A phenylalanine on a surface loop, accompanied by a leucine, a tyrosine and several polar side chains, marked the site on the target, a BspA family leucine-rich repeat surface protein from Campylobacter concisus. The binder was a nanobody of 112 residues.

Target sequence, possibly a single domain: MVIFTPKTKKDLENLVVNPDINLVEIDVTNITDMSFLFKDSKRENFDGIEEWNVSNVIDMKEIFYGCQNFNQDISLWDVSKVKDMTNAFAFTNFNQDLSSWKLDSIEKIVNADPFLGNSSMKQEFKPSPFNKAGFSSNNINKL

Starting binder: EVQLVESGGGLVQAGGSLRLSCVASGIIVELHMLAWYRQPPGNERDWVATIKDEHTAYADSVKGRFTVSRDNAKNTLYLQMNSLEPEDTATYYCWDYDNPIWGQGTLVTVSS

The predicted pose of the binder on its target:
Amino acid sequence: MVIFTPKTKKDLENLVVNPDINLVEIDVTNITDMSFLFKDSKRENFDGIEEWNVSNVIDMKEIFYGCQNFNQDISLWDVSKVKDMTNAFAFTNFNQDLSSWKLDSIEKIVNADPFLGNSSMKQEFKPSPFNKAGFSSNNINKL
Amino acid sequence: EVQLVESGGGLVQAGGSLRLSCVASGIIVELHMLAWYRQPPGNERDWVATIKDEHTAYADSVKGRFTVSRDNAKNTLYLQMNSLEPEDTATYYCWDYDNPIWGQGTLVTVSS
């Protein structure tokens, strides 16, 4: 049907704040900055986000920060170019297996745990390097 | 220099309440992701609660009994502990994820 193809972060933000827009209708291929995109979003339906082509995204800082309804399986997202994932799933109930993610471009690891304030995320579901012992929102004995 | 100074610990009977304080200097409490941790005698430090902006999160063992909050005017973080149990006995520490320095903490002892 209608497919939205936002060219800027602002255009994408204007689309996602409308809960009546189905996320599958949005082609995000042109977007490199998704920082704060769903920060504190009250959206209840995230169906279709699994299909987003995020392979050009560089910045996912706080993309789902405080987004309590988000638990979609995004394990197939290509996040290899992402440089900043700080607090991406902070204060969420997110619990999907991301252990297959390859975070080849991450530039900040110390104090950048994407899952701080998330008590639901299983340790074994976290991608490297965030799956190491002592690297957990529930246990930071090594910091 | 950043300092986080915990206080408010003491001896309390099971079922009782305490409020812990963490007075901060060198940071603005409102702008930071802050936490409470506790170290039971002879054990590792355990996460208790985290606060940032309007969000809070709690360990399952304290959910419904403990409340983390802050007073931005006093630059102070609080932990309200209700319905205390002997297993809550620990030294309690406040923590700033951007400034990873542990202080002396404040001891809470819950007698049965």
């Amino acid at each position: 049907m209608v497919i939205f193809t936002p060219k800027t972060k602002k255009d994408l933000e204007n689309l996602v704040v409308n809960p009546d827009i189905n996320l599958v209708e949005i082609d995000v291929t042109n977007i490199t900055d998704m920082s704060f995109l769903f920060k504190d979003s009250k959206r209840e339906n995230f169906d279709g986000i699994e299909e987003w082509n995020v392979s050009n995204v560089i910045d996912m800082k706080e993309i789902f920060y405080g987004c309590q309804n988000f638990n979609q399986d995004i394990s197939l997202w290509d996040v290899s170019k992402v440089k900043d994932m700080t607090n991406a799933f902070a204060f969420t109930n997110f619990n999907q297996d991301l252990s297959s993610w390859k975070l080849d471009s991450i530039e900040k690891i110390v104090n950048a745990d994407p899952f701080l304030g998330n008590s639901s995320m299983k340790q074994e579901f976290k991608p490297s390097p965030f799956n190491k012992a002592g690297f957990s929102s529930n246990n930071i004995n090594k910091l | 220099e950043v300092q986080l100074v915990e206080s408010g610990g003491g001896l309390v009977q099971a079922g009782g309440s305490l409020r812990l304080s963490c007075v901060a200097s060198g940071i603005i409490v409102e702008l930071h992701m802050l936490a409470w941790y506790r170290q039971p005698p002879g054990n590792e430090r355990d996460w208790v609660a985290t606060i940032k902006d309007e969000h809070t999160a709690y360990a399952d063992s304290v959910k419904g009994r403990f409340t983390v909050s802050r007073d931005n005017a006093k630059n102070t973080l609080y932990l309200q502990m209700n319905s205390l149990e002997p297993e809550d006995t620990a030294t309690y520490y406040c923590w700033d994820y951007d400034n990873p320095i542990w202080g002396q903490g404040t001891l809470v002892t819950v007698s049965s």

However plausible they seem, all structures and binding effects here were computed, not measured. Each design was made from the current lead, initially the starting binder, and compared with it.

The first design carried p.Tyr97Gln in CDR3, where tyrosine lay against target Leu116 and Ile140 and hydrogen-bonded through its backbone to Asn111. Given this substitution, the binder was predicted to bind far better, and it became the current lead. Glutamine hydrogen-bonded to target Asn87 and the Asp113 backbone while touching Asn111 and Leu116, and binder Thr50 and Trp95 also reached Leu116. An amide probably suited these polar surroundings better than a ring.

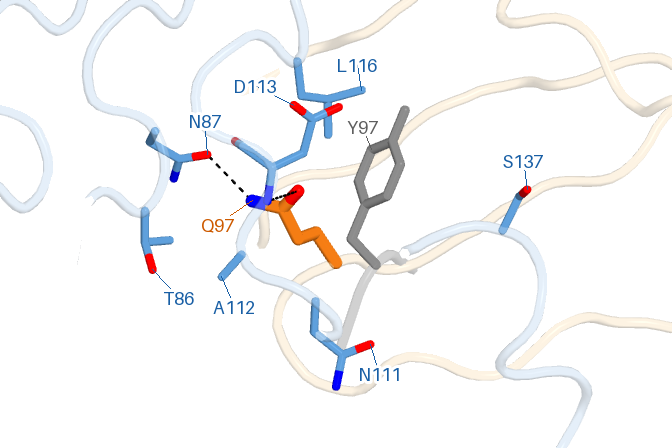
The p.Tyr97Gln substitution near target Asn87, Asn111, Asp113 and Leu116, with the old side chain gray, the new one orange and target residues blue. In every panel, a dashed line is a polar contact in that particular model; the description keeps to bonds found in a majority of the models.

In CDR2, p.His55Phe replaced a histidine that hydrogen-bonded to target Asp40 and rested against Tyr65 and Phe91. There was reason to expect far weaker binding, and the current lead stood. The variant could not be placed reliably, perhaps because phenylalanine offered Asp40 no hydrogen bond.

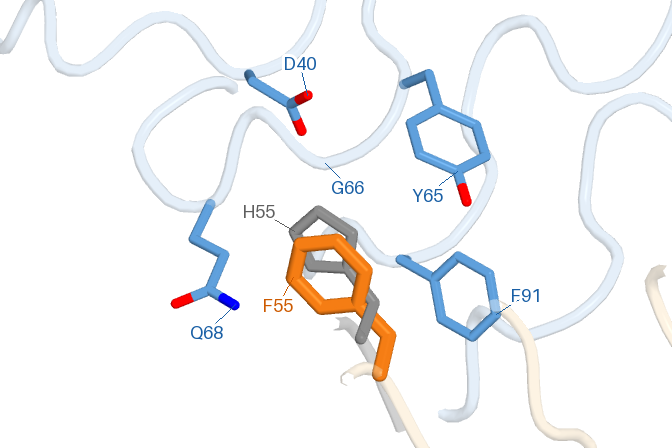
The p.His55Phe substitution beside target Asp40, Tyr65 and Phe91.

Next came p.Gln97Ser + p.Pro100Tyr in CDR3, changing the glutamine bonded to target Asn87 and Asp113 and a proline touching Asn111. This binder underperformed the current lead in prediction and was dropped. Tyrosine kept the Asn111 contact, but serine only grazed Asn111 and Leu116. It may have been too short to reach glutamine's partners, although neither substitution was tested alone.

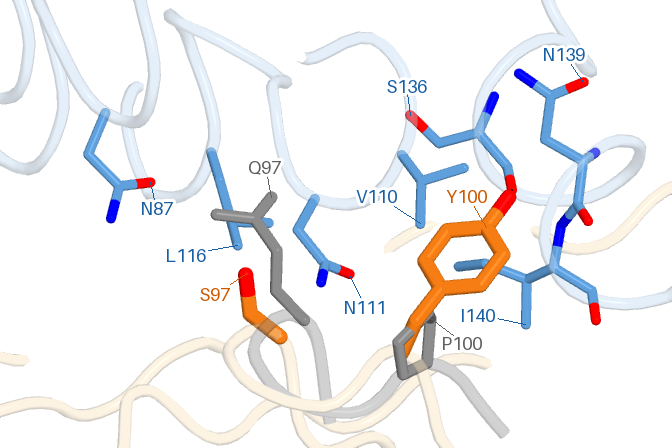
The p.Gln97Ser + p.Pro100Tyr pair with target Asn87, Asn111 and Leu116.

The substitution p.Ile101Val shortened a CDR3 residue that only brushed target Lys142. With valine, the binder seemed likely to bind about equally well, and isoleucine stayed. Valine made no lasting contact, suggesting that the position contributed little.

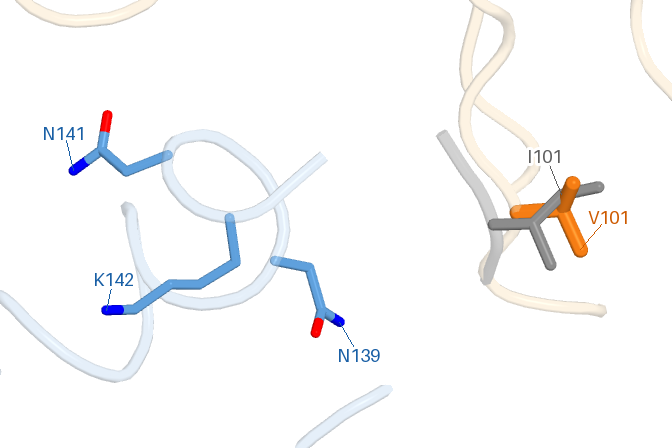
The p.Ile101Val substitution near target Asn139, Asn141 and Lys142.

With p.His55Val, a small branched residue replaced the histidine that met target Asp40, Tyr65 and Phe91. Binding was expected to be much weaker, so the design was set aside. No trustworthy placement emerged; valine presumably supplied neither the hydrogen bond nor the ring's flat surface.

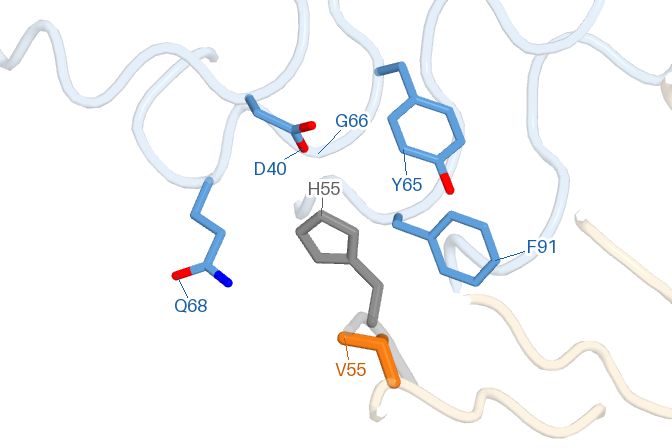
The p.His55Val substitution beside target Asp40, Tyr65 and Phe91.

Another design, p.Gln97Trp, put a bulky ring where glutamine bonded to target Asn87 and Asp113. Its computed binding fell far below that of the current lead, which stayed. Tryptophan leaned on target Leu116 and Ile140 without either hydrogen bond. Binder Tyr37 gained Ile140, while Thr50 and Trp95 lost Leu116. The resemblance to the starting interface suggested that large aromatics fitted this position poorly.

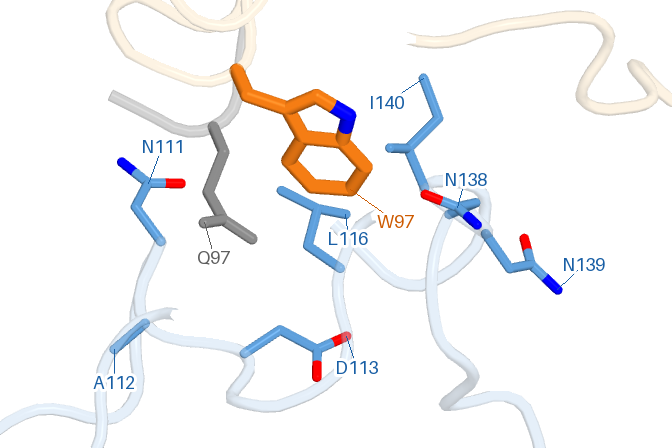
The p.Gln97Trp substitution among target Asn111, Leu116 and Ile140.

The substitution p.His55Asn offered an amide in place of the ring contacting target Asp40, Tyr65 and Phe91. Given asparagine, the binder was predicted to bind worse, and histidine remained. Asparagine touched only Phe91; binder Asp53 also lost its bond to target Tyr65, and binder Trp95 its contact with Leu116. Polarity without histidine's reach was apparently insufficient.

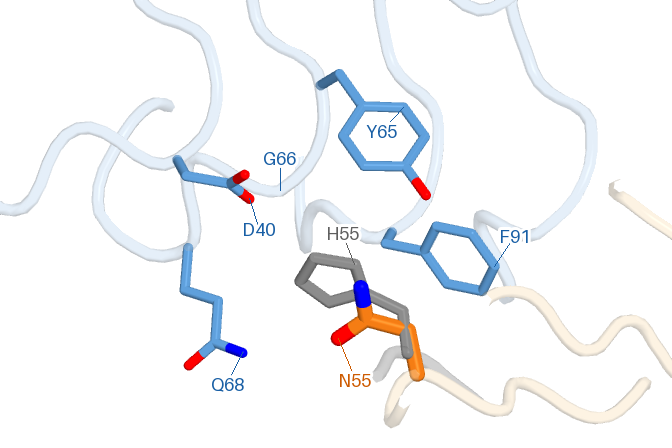
The p.His55Asn substitution beside target Asp40, Tyr65 and Phe91.

The pair p.Lys52Gly + p.Pro100Ala removed a CDR2 lysine lying against target Tyr65 and Phe91 and the CDR3 proline touching Asn111. There was reason to expect stronger binding, and both substitutions entered the current lead. The glycine backbone hydrogen-bonded to Tyr65, while alanine skimmed target Val110 and Asn111. Binder Asp53 gained a salt bridge to target Lys39 and packing against Tyr65, and the backbone of binder Asp98 bonded to Asn111, although binder Trp95 left Leu116. Smaller, more flexible residues may have let the loops settle, but the credit could not be divided.

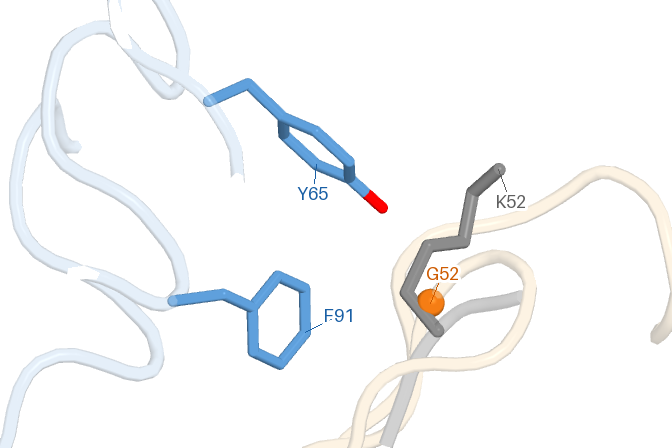
The p.Lys52Gly substitution with target Tyr65 and Phe91.

Also in CDR2, p.Thr50Val exchanged a hydroxyl for a methyl on a residue touching target Phe91, Leu116 and Gly117. This binder was predicted to outbind the current lead and replaced it. Valine sat against Phe91 and Leu116, whose nonpolar surfaces probably favored it. Binder Trp47 also reached Leu116, while target Asn111 gained packing from binder Trp95 and a hydrogen bond from the Gln97 backbone.

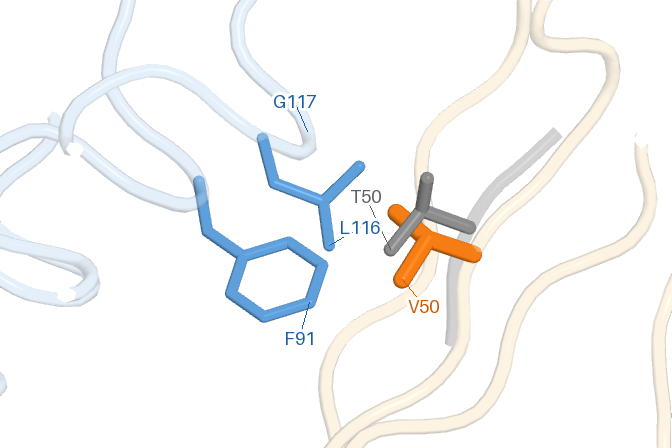
The p.Thr50Val substitution facing target Phe91, Leu116 and Gly117.

The design p.Val50Thr + p.Ala57Ser altered that valine, next to target Phe91 and Leu116, and a CDR2 alanine against Phe91 and Gly117. With both, predicted binding was worse, and neither was kept. Threonine resumed its earlier contacts and serine added a hydrogen bond to the Gly117 backbone, but binder Trp47 lost Leu116. Undoing the previous gain could have explained the decline, leaving serine's effect uncertain.

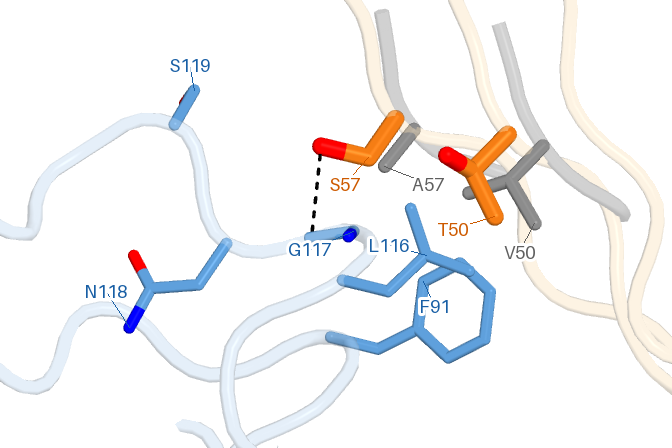
The p.Val50Thr + p.Ala57Ser pair near target Phe91, Leu116 and Gly117.

In p.Asp53Met, CDR2 gave up the aspartate that paired with target Lys39 and hydrogen-bonded to Tyr65. Binding was expected to be about as strong as before, and the current lead stood. Methionine scarcely met Tyr65, and binder Gly52 lost its bond there. New hydrogen bonds, from binder Asp60 to target Ser119 and binder Gln97 to the target Asn111 backbone, may have compensated.

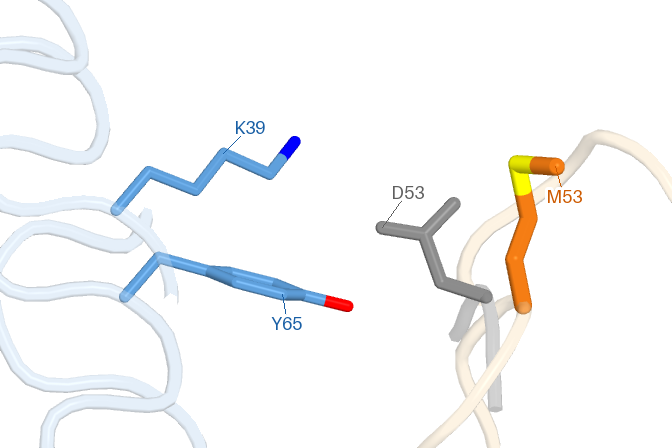
The p.Asp53Met substitution beside target Lys39 and Tyr65.

Then p.His55Phe was tried on the updated lead, whose histidine still engaged target Asp40, Tyr65 and Phe91. The binder greatly underperformed the current lead in prediction and was discarded. Its placement was again uncertain, consistent with a need for the Asp40 hydrogen bond.

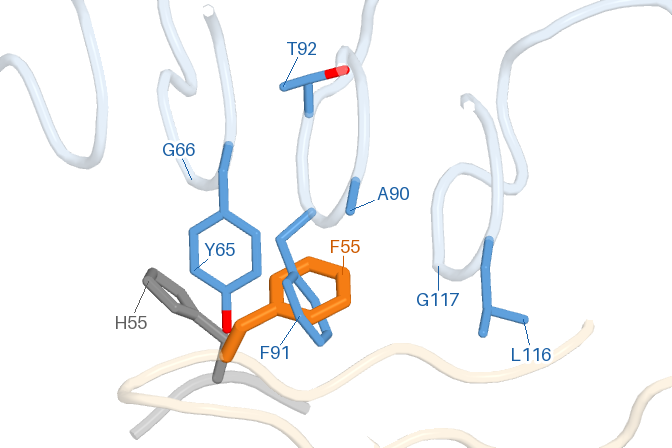
The p.His55Phe variant laid onto the earlier design's pose, near target Tyr65, Gly66 and Phe91.

The substitution p.Ala57Asn enlarged the alanine resting on target Phe91 and Gly117. Given asparagine, the binder was expected to bind worse, so alanine stayed. Asparagine kept both contacts and bonded to the Gly117 backbone. However, target Tyr65 lost its bonds to binder Gly52 and the Asp53 side chain, gaining one to the Asp53 backbone. The extra bulk may have disturbed CDR2.

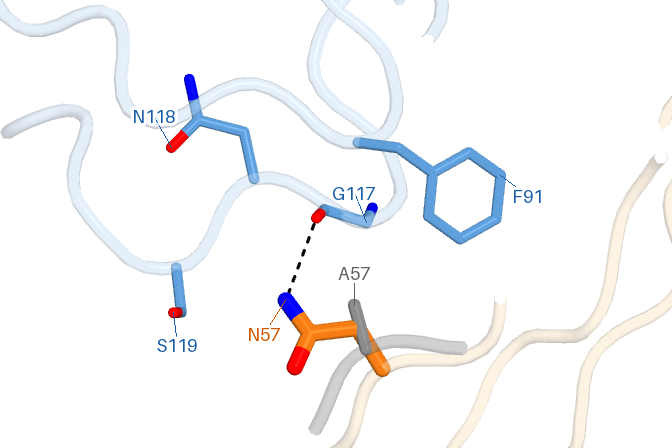
The p.Ala57Asn substitution near target Phe91, Gly117 and Ser119.

In CDR3, p.Trp95Gln replaced a tryptophan lying against target Asn111. There was reason to expect far weaker binding, and tryptophan was retained. Glutamine found no stable partner, and binder Gly52 and Asp53 lost their bonds to target Tyr65. Binder Glu44 met target Gly134, while binder Asp98 approached the target's similarly charged Glu62. Such scattered changes suggested that tryptophan helped position the whole binding face.

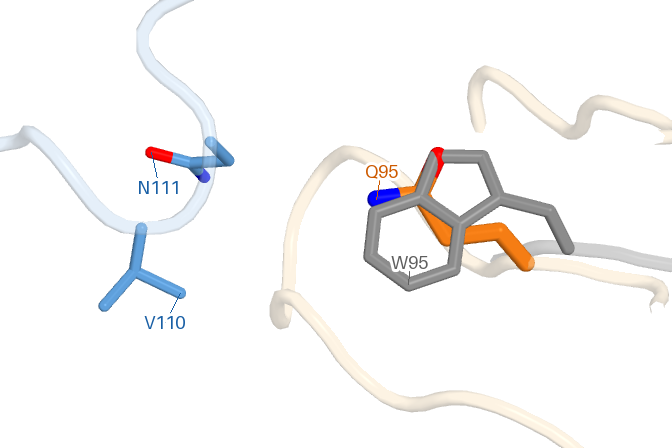
The p.Trp95Gln substitution with target Val110 and Asn111.

The pair p.Gly52Lys + p.Gln97Tyr restored two starting residues, replacing the glycine bonded to target Tyr65 and the glutamine bonded to Asn87 and Asn111. In modelled binding it fell far short of the current lead and was dropped. The binder shifted, with lysine touching target Phe91 and tyrosine Leu116. Binder Met33 lost Phe91, and binder Trp47 lost Leu116 and Gly117. The first design implicated the loss of glutamine, but lysine's share remained unknown.

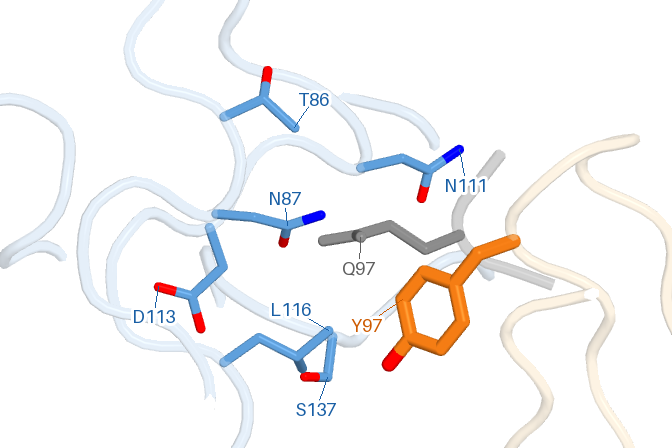
The p.Gln97Tyr substitution among target Asn87, Asn111 and Leu116.

The best design overall carried p.Thr50Val + p.Lys52Gly + p.Tyr97Gln + p.Pro100Ala. Its interface was modelled with confidence, and it was predicted to bind far better than the starting binder.

Final binder: EVQLVESGGGLVQAGGSLRLSCVASGIIVELHMLAWYRQPPGNERDWVAVIGDEHTAYADSVKGRFTVSRDNAKNTLYLQMNSLEPEDTATYYCWDQDNAIWGQGTLVTVSS

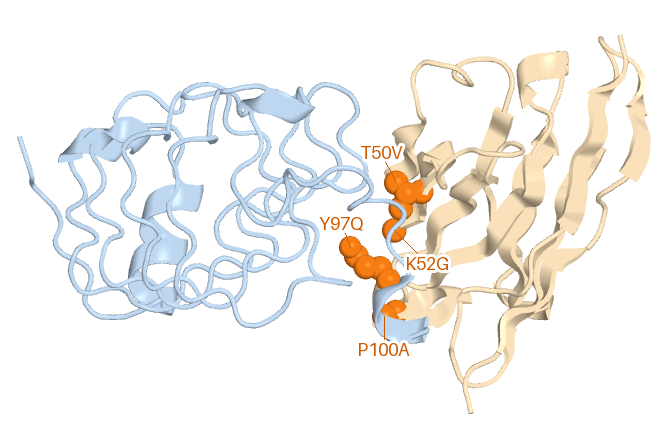
The whole final complex, with the target pale blue, the binder pale orange and side chains that differ from the start as orange spheres.

For this target, the predictions favored nonpolar cover over Phe91 and Leu116, supplied by binder Met33, Trp47, Val50 and a small Ala57. Around that patch they favored polar groups of suitable reach: binder His55 for target Asp40, and binder Gln97 for target Asn87 and Asn111. They also preferred the binder's bulky Trp95 and, as a pair, its small Gly52 and Ala100, while positions 53 and 101 each tolerated the one substitution tried. They argued against replacing His55 or Trp95, placing large aromatics at 97, or using threonine at 50 or asparagine at 57, where even an added hydrogen bond came with weaker predicted binding.